# Binding a strand edge on a bacterial MerR family regulator

An exposed β-strand poses a double chemical problem. Its backbone amides and carbonyls need hydrogen-bond partners once water is displaced, while its side chains need a complementary surface to lie against. At this site on a bacterial MerR family transcriptional regulator, a short, largely hydrophobic strand ran between a loop and a helix that both carried acidic residues. The binder was a 91-residue miniprotein. All structures and outcomes here are model predictions, untested by experiment.

Target sequence: MKPLSTIIPDCVVWTTNDALANAMNISLTQLRRDAAVLKALGLIRQLQLEETQQRYKGFDRRDSEIMWLFRQLVRERGRTQAINSIHQTIEEFYHRERDRQESSRAS

Starting binder: QSLSIVDAELDGLSNYEDEKSFSEKARELIREMLKNNIKKSAVEFTTKDGKRIFIISALKKGNKIHIEIYEMDKKDASPEEIEDFKKKLLQ

Predicted structure:
Amino acid sequence: MKPLSTIIPDCVVWTTNDALANAMNISLTQLRRDAAVLKALGLIRQLQLEETQQRYKGFDRRDSEIMWLFRQLVRERGRTQAINSIHQTIEEFYHRERDRQESSRAS
Amino acid sequence: QSLSIVDAELDGLSNYEDEKSFSEKARELIREMLKNNIKKSAVEFTTKDGKRIFIISALKKGNKIHIEIYEMDKKDASPEEIEDFKKKLLQ
């Protein structure tokens, strides 16, 4: 699985729906479908901001990372298997990030 | 023939002055693209306090212009990273 930094620089902290869809090379319809699934699974929070402000339609960096992991799983294994694998994939991804950060600090 | 212009939607702009300046920047970009028949263009907007940078990227598809917005934290974004990203967006 490739990190979000391969498609969006680390300094980017927020994107619109159109920006993330373009970066992932998918349609807005597919982006919204993926977001609906991940929100139903409790893995992203994008729509809370939309409920409070009708003009806010986008993703912060953490939600964008989860969207990117899921899209890669869909491409590799299809949608059904991506749904079944996404929790484990997220755990493994952030476990590696935590271990890497701790190794840097401990040096 | 009408062109659809997607309004800019920004999370976290804290004051009306930044929102107005952002909107004018986006409109100028769109006018220039239409006048010169440009298919892809991007511009940079920095908030009044200098802490947040937005990249406004526009893509012309047929008779529509699609706006893509990226927010960067100024403390995390070097000028080189910003320019490299803008180049990548225009490819």
């Amino acid at each position: 699985m490739k990190p979000l930094s391969t498609i969006i620089p680390d300094c980017v902290v927020w994107t619109t729906n159109d920006a993330l869809a373009n970066a992932m090379n998918i349609s807005l319809t597919q982006l919204r479908r993926d977001a609906a699934v991940l929100k139903a699974l409790g893995l992203i929070r994008q729509l809370q901001l939309e409920e409070t402000q009708q003009r806010y339609k986008g993703f912060d960096r953490r939600d964008s990372e989860i969207m990117w992991l899921f899209r890669q799983l869909v491409r590799e294994r299809g949608r059904t298997q991506a749904i079944n694998s996404i929790h484990q994939t997220i755990e493994e991804f952030y476990h590696r990030e935590r271990d890497r950060q701790e190794s840097s600090r401990a040096s | 023939q009408s062109l659809s212009i997607v309004d800019a939607e920004l999370d976290g702009l804290s004051n009306y002055e930044d929102e107005k300046s952002f909107s004018e920047k986006a409109r100028e970009l769109i006018r220039e693209m239409l006048k010169n028949n440009i298919k892809k263009s991007a511009v940079e907007f920095t908030t009044k306090d200098g802490k947040r940078i937005f990249i406004i990227s526009a893509l012309k598809k047929g008779n529509k212009i699609h706006i893509e917005i990226y927010e960067m934290d100024k403390k995390d974004a070097s000028p080189e990273e910003i320019e490299d990203f803008k180049k990548k967006l225009l490819q």

At the outset, the binder's fourth strand and the loop after it ran alongside the target's strand. Binder I69, E71 and D73 made backbone hydrogen bonds to target T16, V13/W14 and C11, respectively. Binder Y70 lay across target V12, T15 and A19, while binder E68 met the target helix and binder F85 rested on target P9. A script chose the substitutions, applying each set to the running best.

## Design 1: D76R + D84N

Where D76R + D84N was made, the binder's predicted affinity climbed. In the loop after the fourth strand, D76 had touched target C11, whereas R76 lay against target D10. Position 84, in the second helix, made no lasting contact with either residue in place.

Replacing a carboxylate with a cation beside a target aspartate plausibly helped, although no salt bridge appeared and the share due to D84N was unknown. Both substitutions were carried forward.

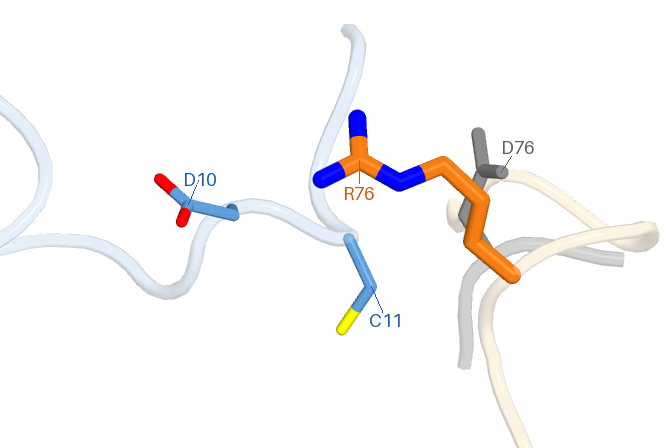
Binder D76R near target D10 and C11, with the old side chain in gray, the new one in orange and target residues in blue. Throughout, dashed lines are the polar contacts of just the one model drawn; only those that persist from model to model count as bonds in the text.

## Design 2: E9D + Y70L

With E9D + Y70L, the predicted association seemed to deteriorate sharply. Binder E9, in the N-terminal loop, had contacted target Y56, and Y70 had covered target V12, T15 and A19. The variant could not be placed reliably on the target, so there were no new contacts to read. Losing a broad aromatic ring at the center of the interface seemed the likelier cause, but the shorter acid could not be excluded.

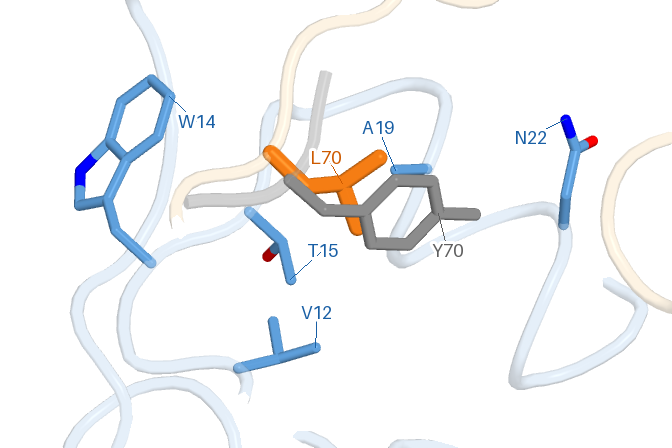
Binder Y70L with target V12, W14, T15, A19 and N22.

## Design 3: D7E + L10F

The modelled complex bearing D7E + L10F was likely looser than with the running best. Binder position 7 had no persistent contact before or after. In the same loop, L10 had leaned on target Y56, but F10 met target W14 instead, and the binder shifted. The larger ring may have fitted poorly near these aromatics, though its effect was not separated from that of D7E.

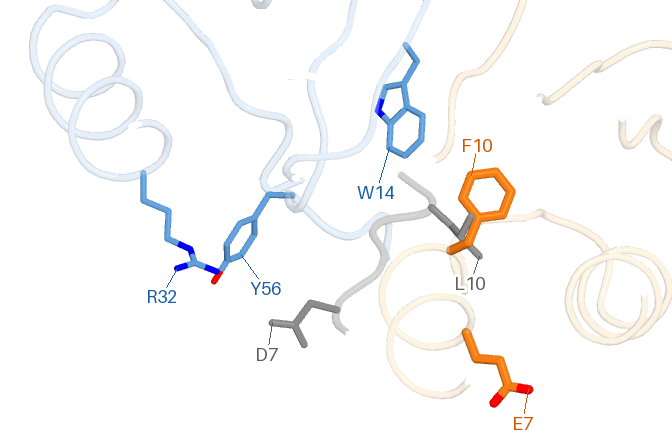
Binder L10F and D7E with target W14, R32 and Y56.

## Design 4: H66I + E68P

H66I + E68P rendered the binder more potent at binding the target, by prediction. In the third strand, H66 had made no regular contact, and I66 just grazed target D18. In the following loop, P68 kept the glutamate's contacts with target D18 and A19 but gave up N22. The binder resettled: its L59 reached target N22, its R76 hydrogen-bonded to the backbone of target D10, and its I69 left target W14.

Proline removed a negative charge beside target D18 and may have stiffened the approach to the pairing strand. The isoleucine may also have contributed, and the pair entered the running best together.

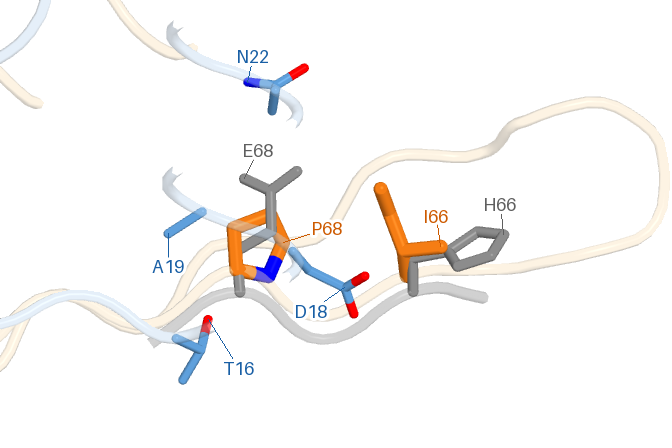
Binder E68P and H66I with target T16, D18, A19 and N22.

## Design 5: Q1F + Y70V

The computed verdict on Q1F + Y70V was reduced binding. The binder's first residue stayed clear of the target. V70 retained target T15 but no longer reached V12 or A19, suggesting that valine was too short to span the patch.

As the binder moved, its L13, F85 and K88 found new contacts, but its L59 lost target N22 and its D73 stopped packing against target C11 and V13.

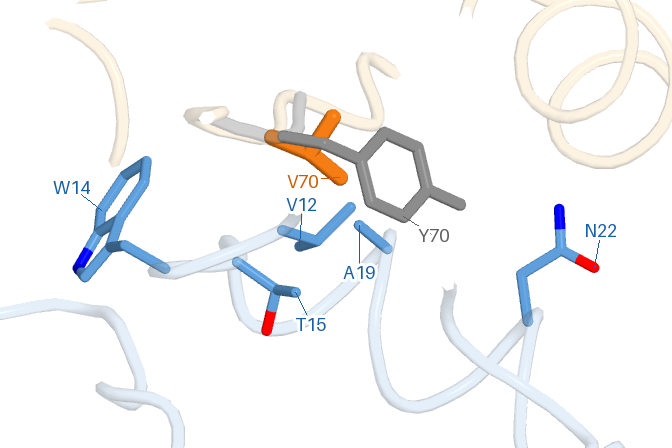
Binder Y70V with target V12, W14, T15, A19 and N22.

## Design 6: Y70M + K88L

Y70M + K88L marked a large predicted regression from the running best. M70 reached everything the tyrosine had, and target I8 as well. In the second helix, K88 had brushed target T6 and I7, whereas L88 made no sustained contact. The binder shifted, again losing the packing of its L59 and D73.

Reach alone was apparently insufficient. A flexible methionine may not have braced the interface as a flat ring did, though the lysine's removal could also have mattered.

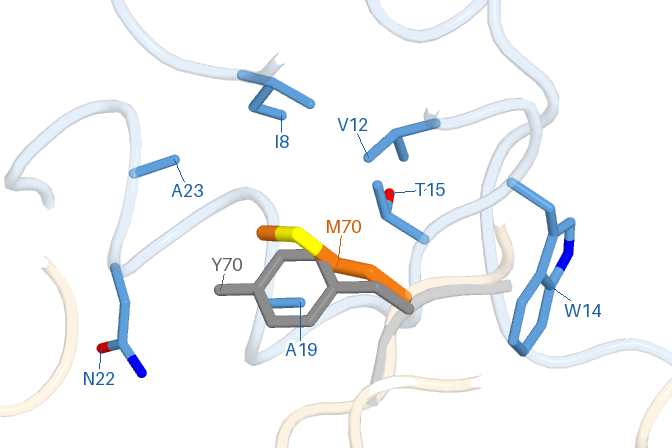
Binder Y70M with target I8, V12, W14, T15, A19, N22 and A23.

## Design 7: Y70I + E71L

Where Y70I + E71L was made, predicted affinity slipped. I70 held target V12 and T15 but lost A19. L71 preserved the backbone bonds and packing with target V13 and W14, and added target E51.

In the altered pose, binder R52, F54 and F85 gained contacts, while binder L59 and D73 lost the same packing as before. That recurring pattern pointed toward the missing tyrosine more than the new leucine.

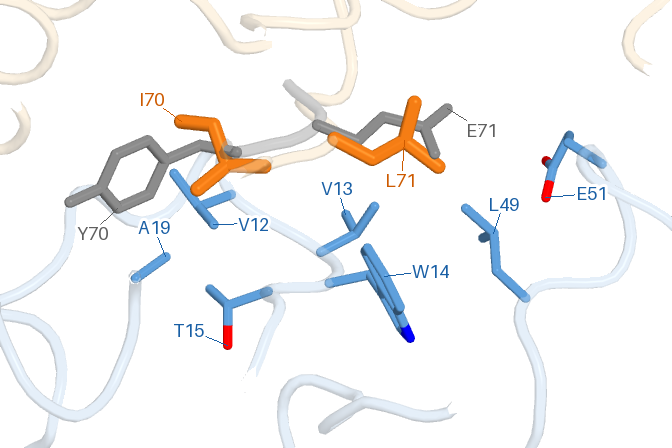
Binder E71L and Y70I with target V12, V13, W14, T15, A19, L49 and E51.

## Design 8: V6E + E9R + I69V

With V6E + E9R + I69V, the modelled association seemed to improve. Binder position 6 remained out of contact. E9 had skimmed target R55 and Y56, and R9 skimmed only R55. On the pairing strand, V69 kept the isoleucine's hydrogen bonds and packing with target T16 and also lay against W14.

Valine retained the β-branching that suits a strand, and its smaller size may have allowed a closer fit. The loop contacts offered no explanation, and no substitution was isolated. All three joined the running best.

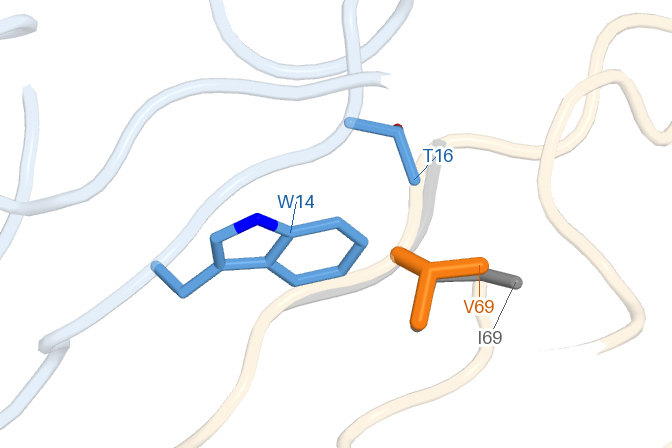
Binder I69V with target W14 and T16.

## Design 9: D11P + E71R

The predicted complex bearing D11P + E71R was likely no different in stability from the running best. Binder D11 had only glancing contact with target Q53, R55 and Y56, whereas P11 sat against W14 and Y56. R71 kept the strand pairing, reached target L49 and formed a salt bridge with target E51.

The binder shifted without a net gain, perhaps because an exposed ion pair barely repays the cost of shedding water. Neither substitution was kept.

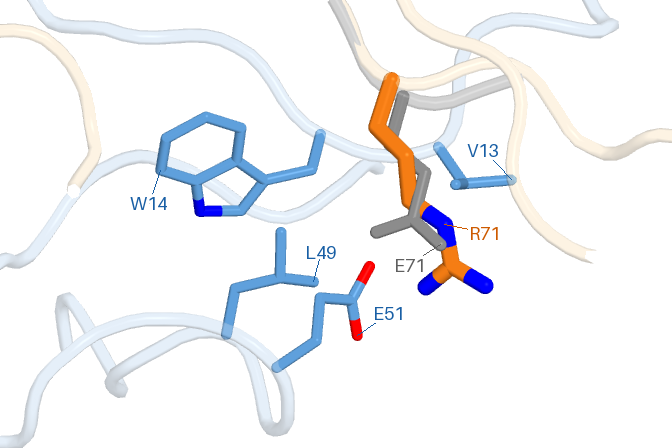
Binder E71R with target V13, W14, L49 and E51.

## Design 10: D7K + L10V + D11P

D7K + L10V + D11P left the binder neither more nor less potent in the predictions. K7 lost the aspartate's faint contacts with target T16, N17 and K57. V10 only brushed target W14 and Y56, where leucine had packed, while P11 settled against both in a shifted pose. The proline may have made up for the shortened neighbor. The running best stood.

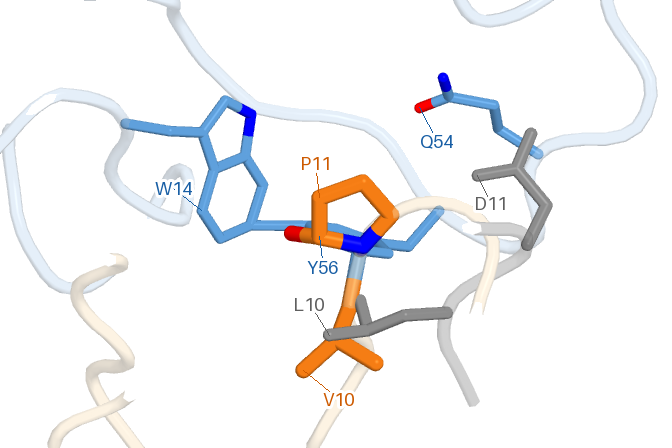
Binder D11P and L10V with target W14, Q54 and Y56, the old binder laid onto the new pose.

## Design 11: E19L + F85I

The predicted verdict on E19L + F85I was greatly reduced binding. Binder E19, in the first helix, had no regular target contact, while F85 had covered target P9 and V12. No dependable pose emerged for the variant. Either the lost aromatic packing or a disturbance of the binder's own helices could have been responsible.

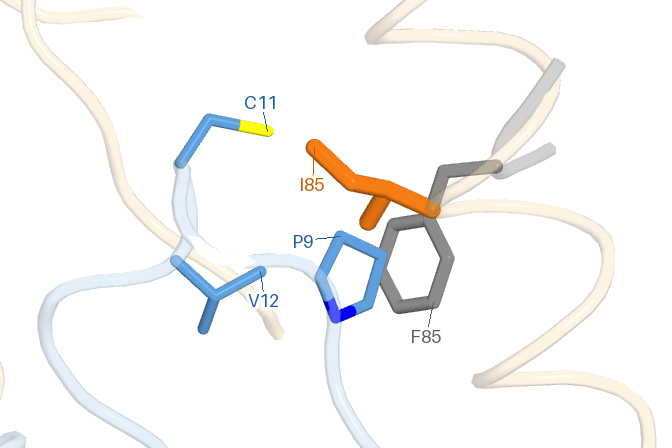
Binder F85I with target P9, C11 and V12, the variant laid onto the earlier design's pose.

## Design 12: F22M + E71R

F22M + E71R was a steep regression from the running best in the modelling. Binder F22, also in the first helix, had not engaged the target, and E71 had paired with target V13 and W14. The variant's placement was too uncertain to interpret. Since R71 had been tolerated in design 9, suspicion fell on F22M, which may have weakened the binder's own core.

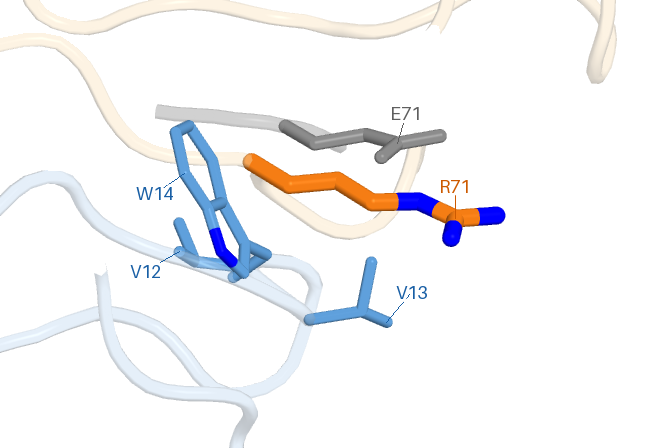
Binder E71R with target V12, V13 and W14, the variant laid onto the earlier design's pose.

## Design 13: A8L + K48S

Where A8L + K48S was made, predicted affinity was preserved. Both binder loop positions stayed off the target, before and after. Binder D11 picked up a contact with target Q54, without evident benefit, and the pair was not retained.

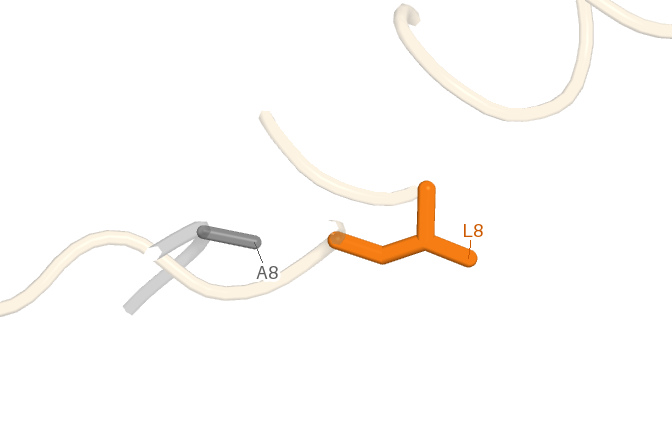
Binder A8L, with no target residue close enough to be drawn.

## Design 14: L3F + E71R

With L3F + E71R, the computed association seemed to hold. Binder position 3 made no lasting contact as either residue. Despite a shift in pose, R71 kept the glutamate's backbone bonds and packing with target V13 and W14, this time without a salt bridge. That a charge reversal was again tolerated suggested that this position worked mainly through its backbone. The running best was unchanged.

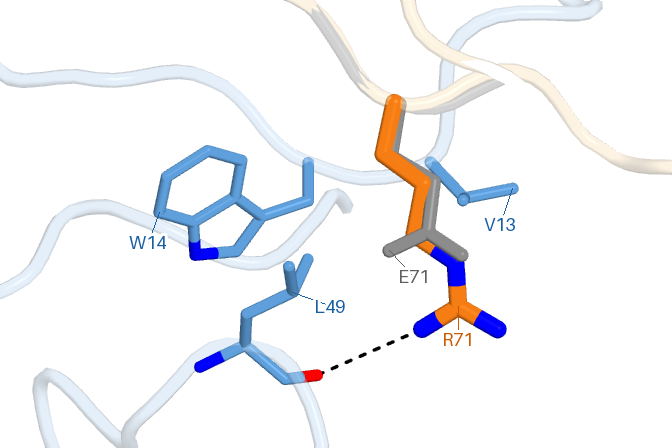
Binder E71R with target V13, W14 and L49.

## Design 15: D11G + P68Y

The modelled complex bearing D11G + P68Y was likely far looser than with the running best. Binder D11 had lightly touched the target around R55, and P68 had sat against target D18 and A19. The variant found no trustworthy pose. Tyrosine may have crowded the target helix and removed proline's restraint, while glycine could have slackened the N-terminal loop.

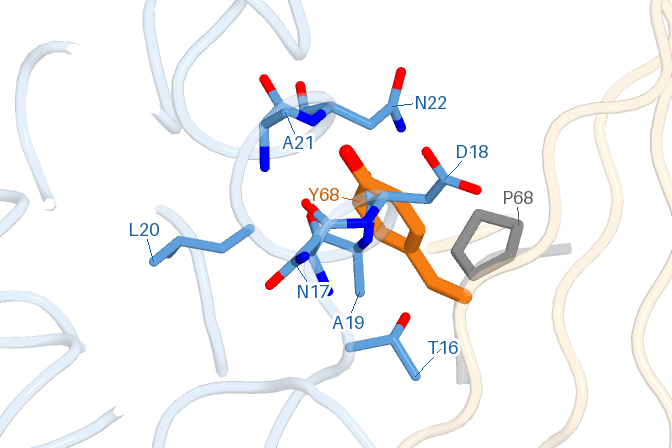
Binder P68Y with target T16, N17, D18, A19, L20, A21 and N22, the variant laid onto the earlier design's pose.

## Design 16: I66H + P68E

I66H + P68E rendered the binder less potent by prediction. This reversal of design 4 removed the packing of binder I66 on target D18 and moved the binder. E68 contacted target D18 and A19 and recovered its hydrogen bond to N22. That bond apparently did not offset losing the nonpolar pair and returning a carboxylate to the vicinity of target D18.

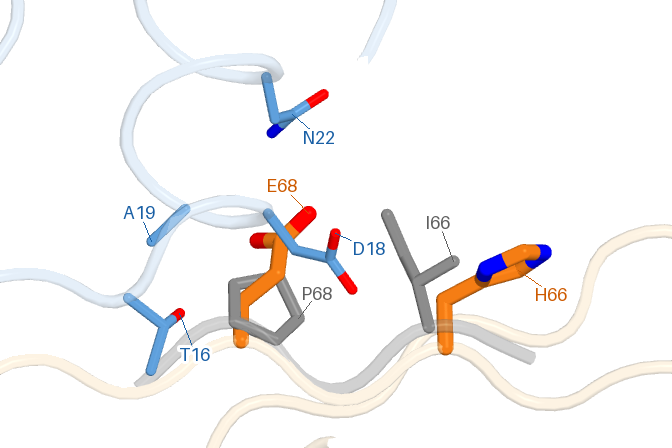
Binder P68E and I66H with target T16, D18, A19 and N22.

## Design 17: P68H + Y70I

The computed verdict on P68H + Y70I was much reduced binding. H68 added target N22 to the proline's contacts, and I70 touched target V12, T15 and A19, just as tyrosine had. The binder shifted, bringing its I67 and V69 against target Y56 and its R76 against target C11.

These contacts did not explain the loss. Both substitutions replaced a constrained ring, so shape and rigidity may have mattered more than which residues were touched.

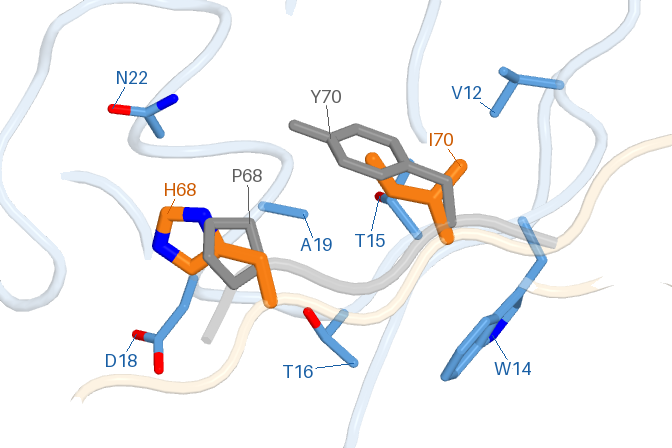
Binder Y70I and P68H with target V12, W14, T15, T16, D18, A19 and N22.

## Design 18: E6L + F85T

E6L + F85T brought no appreciable predicted change from the running best. Binder position 6 stayed out of contact. T85 kept target P9 and exchanged V12 for C11. Binder R76 and E81 gained target C11 and binder K88 gained target P9, while binder M72 lost target V12.

A ring at position 85 thus seemed dispensable, so design 11 may have suffered from E19L or from isoleucine in particular. The pair was not adopted.

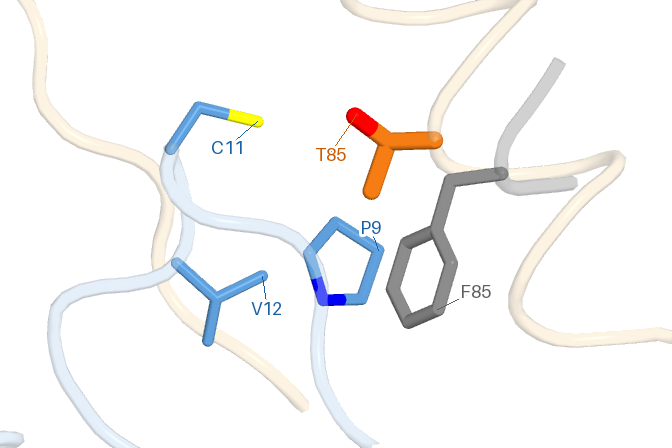
Binder F85T with target P9, C11 and V12.

## The overall best

Design 8 was the best overall, with a confidently modelled interface and far better predicted binding than the start. It carried V6E + E9R + H66I + E68P + I69V + D76R + D84N.

Final binder: QSLSIEDARLDGLSNYEDEKSFSEKARELIREMLKNNIKKSAVEFTTKDGKRIFIISALKKGNKIIIPVYEMDKKRASPEEIENFKKKLLQ

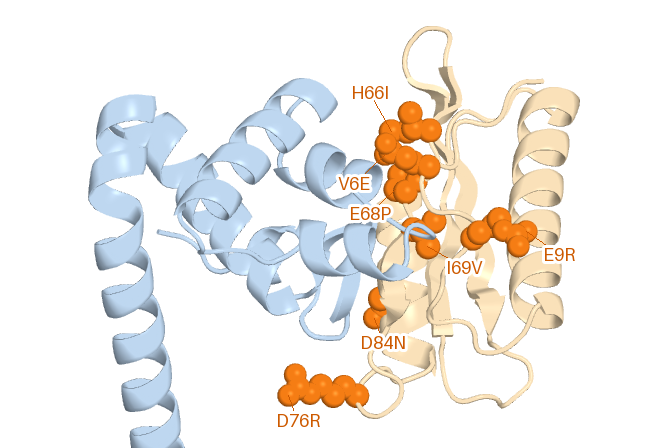
The whole final complex, with the target in pale blue, the binder in pale orange and side chains that differ from the start as orange spheres.

## What this target wants from a binder

The predictions favored a backbone-paired strand, with binder V69, E71 and D73 bonded to target T16, V13/W14 and C11. A compact β-branched residue suited position 69, while position 71 accepted either charge. They favored tyrosine at binder position 70, spanning target V12, T15 and A19. Every aliphatic replacement fared worse, although each came with another substitution.

Beside the target helix, the preferred binder pair was nonpolar I66 and P68. Near target D10, arginine at binder position 76, introduced with N84, was favored over aspartate. Binder M72, A77 and F85 covered the target's P9–V12 loop, though threonine could serve at 85. Binder L10 supplied nonpolar packing against target W14 and Y56.

The predictions argued against losing binder Y70 or P68 and, less firmly, against enlarging L10 or altering E19 and F22 in the first helix. Extra peripheral contacts, even a salt bridge, did not by themselves bring a predicted gain.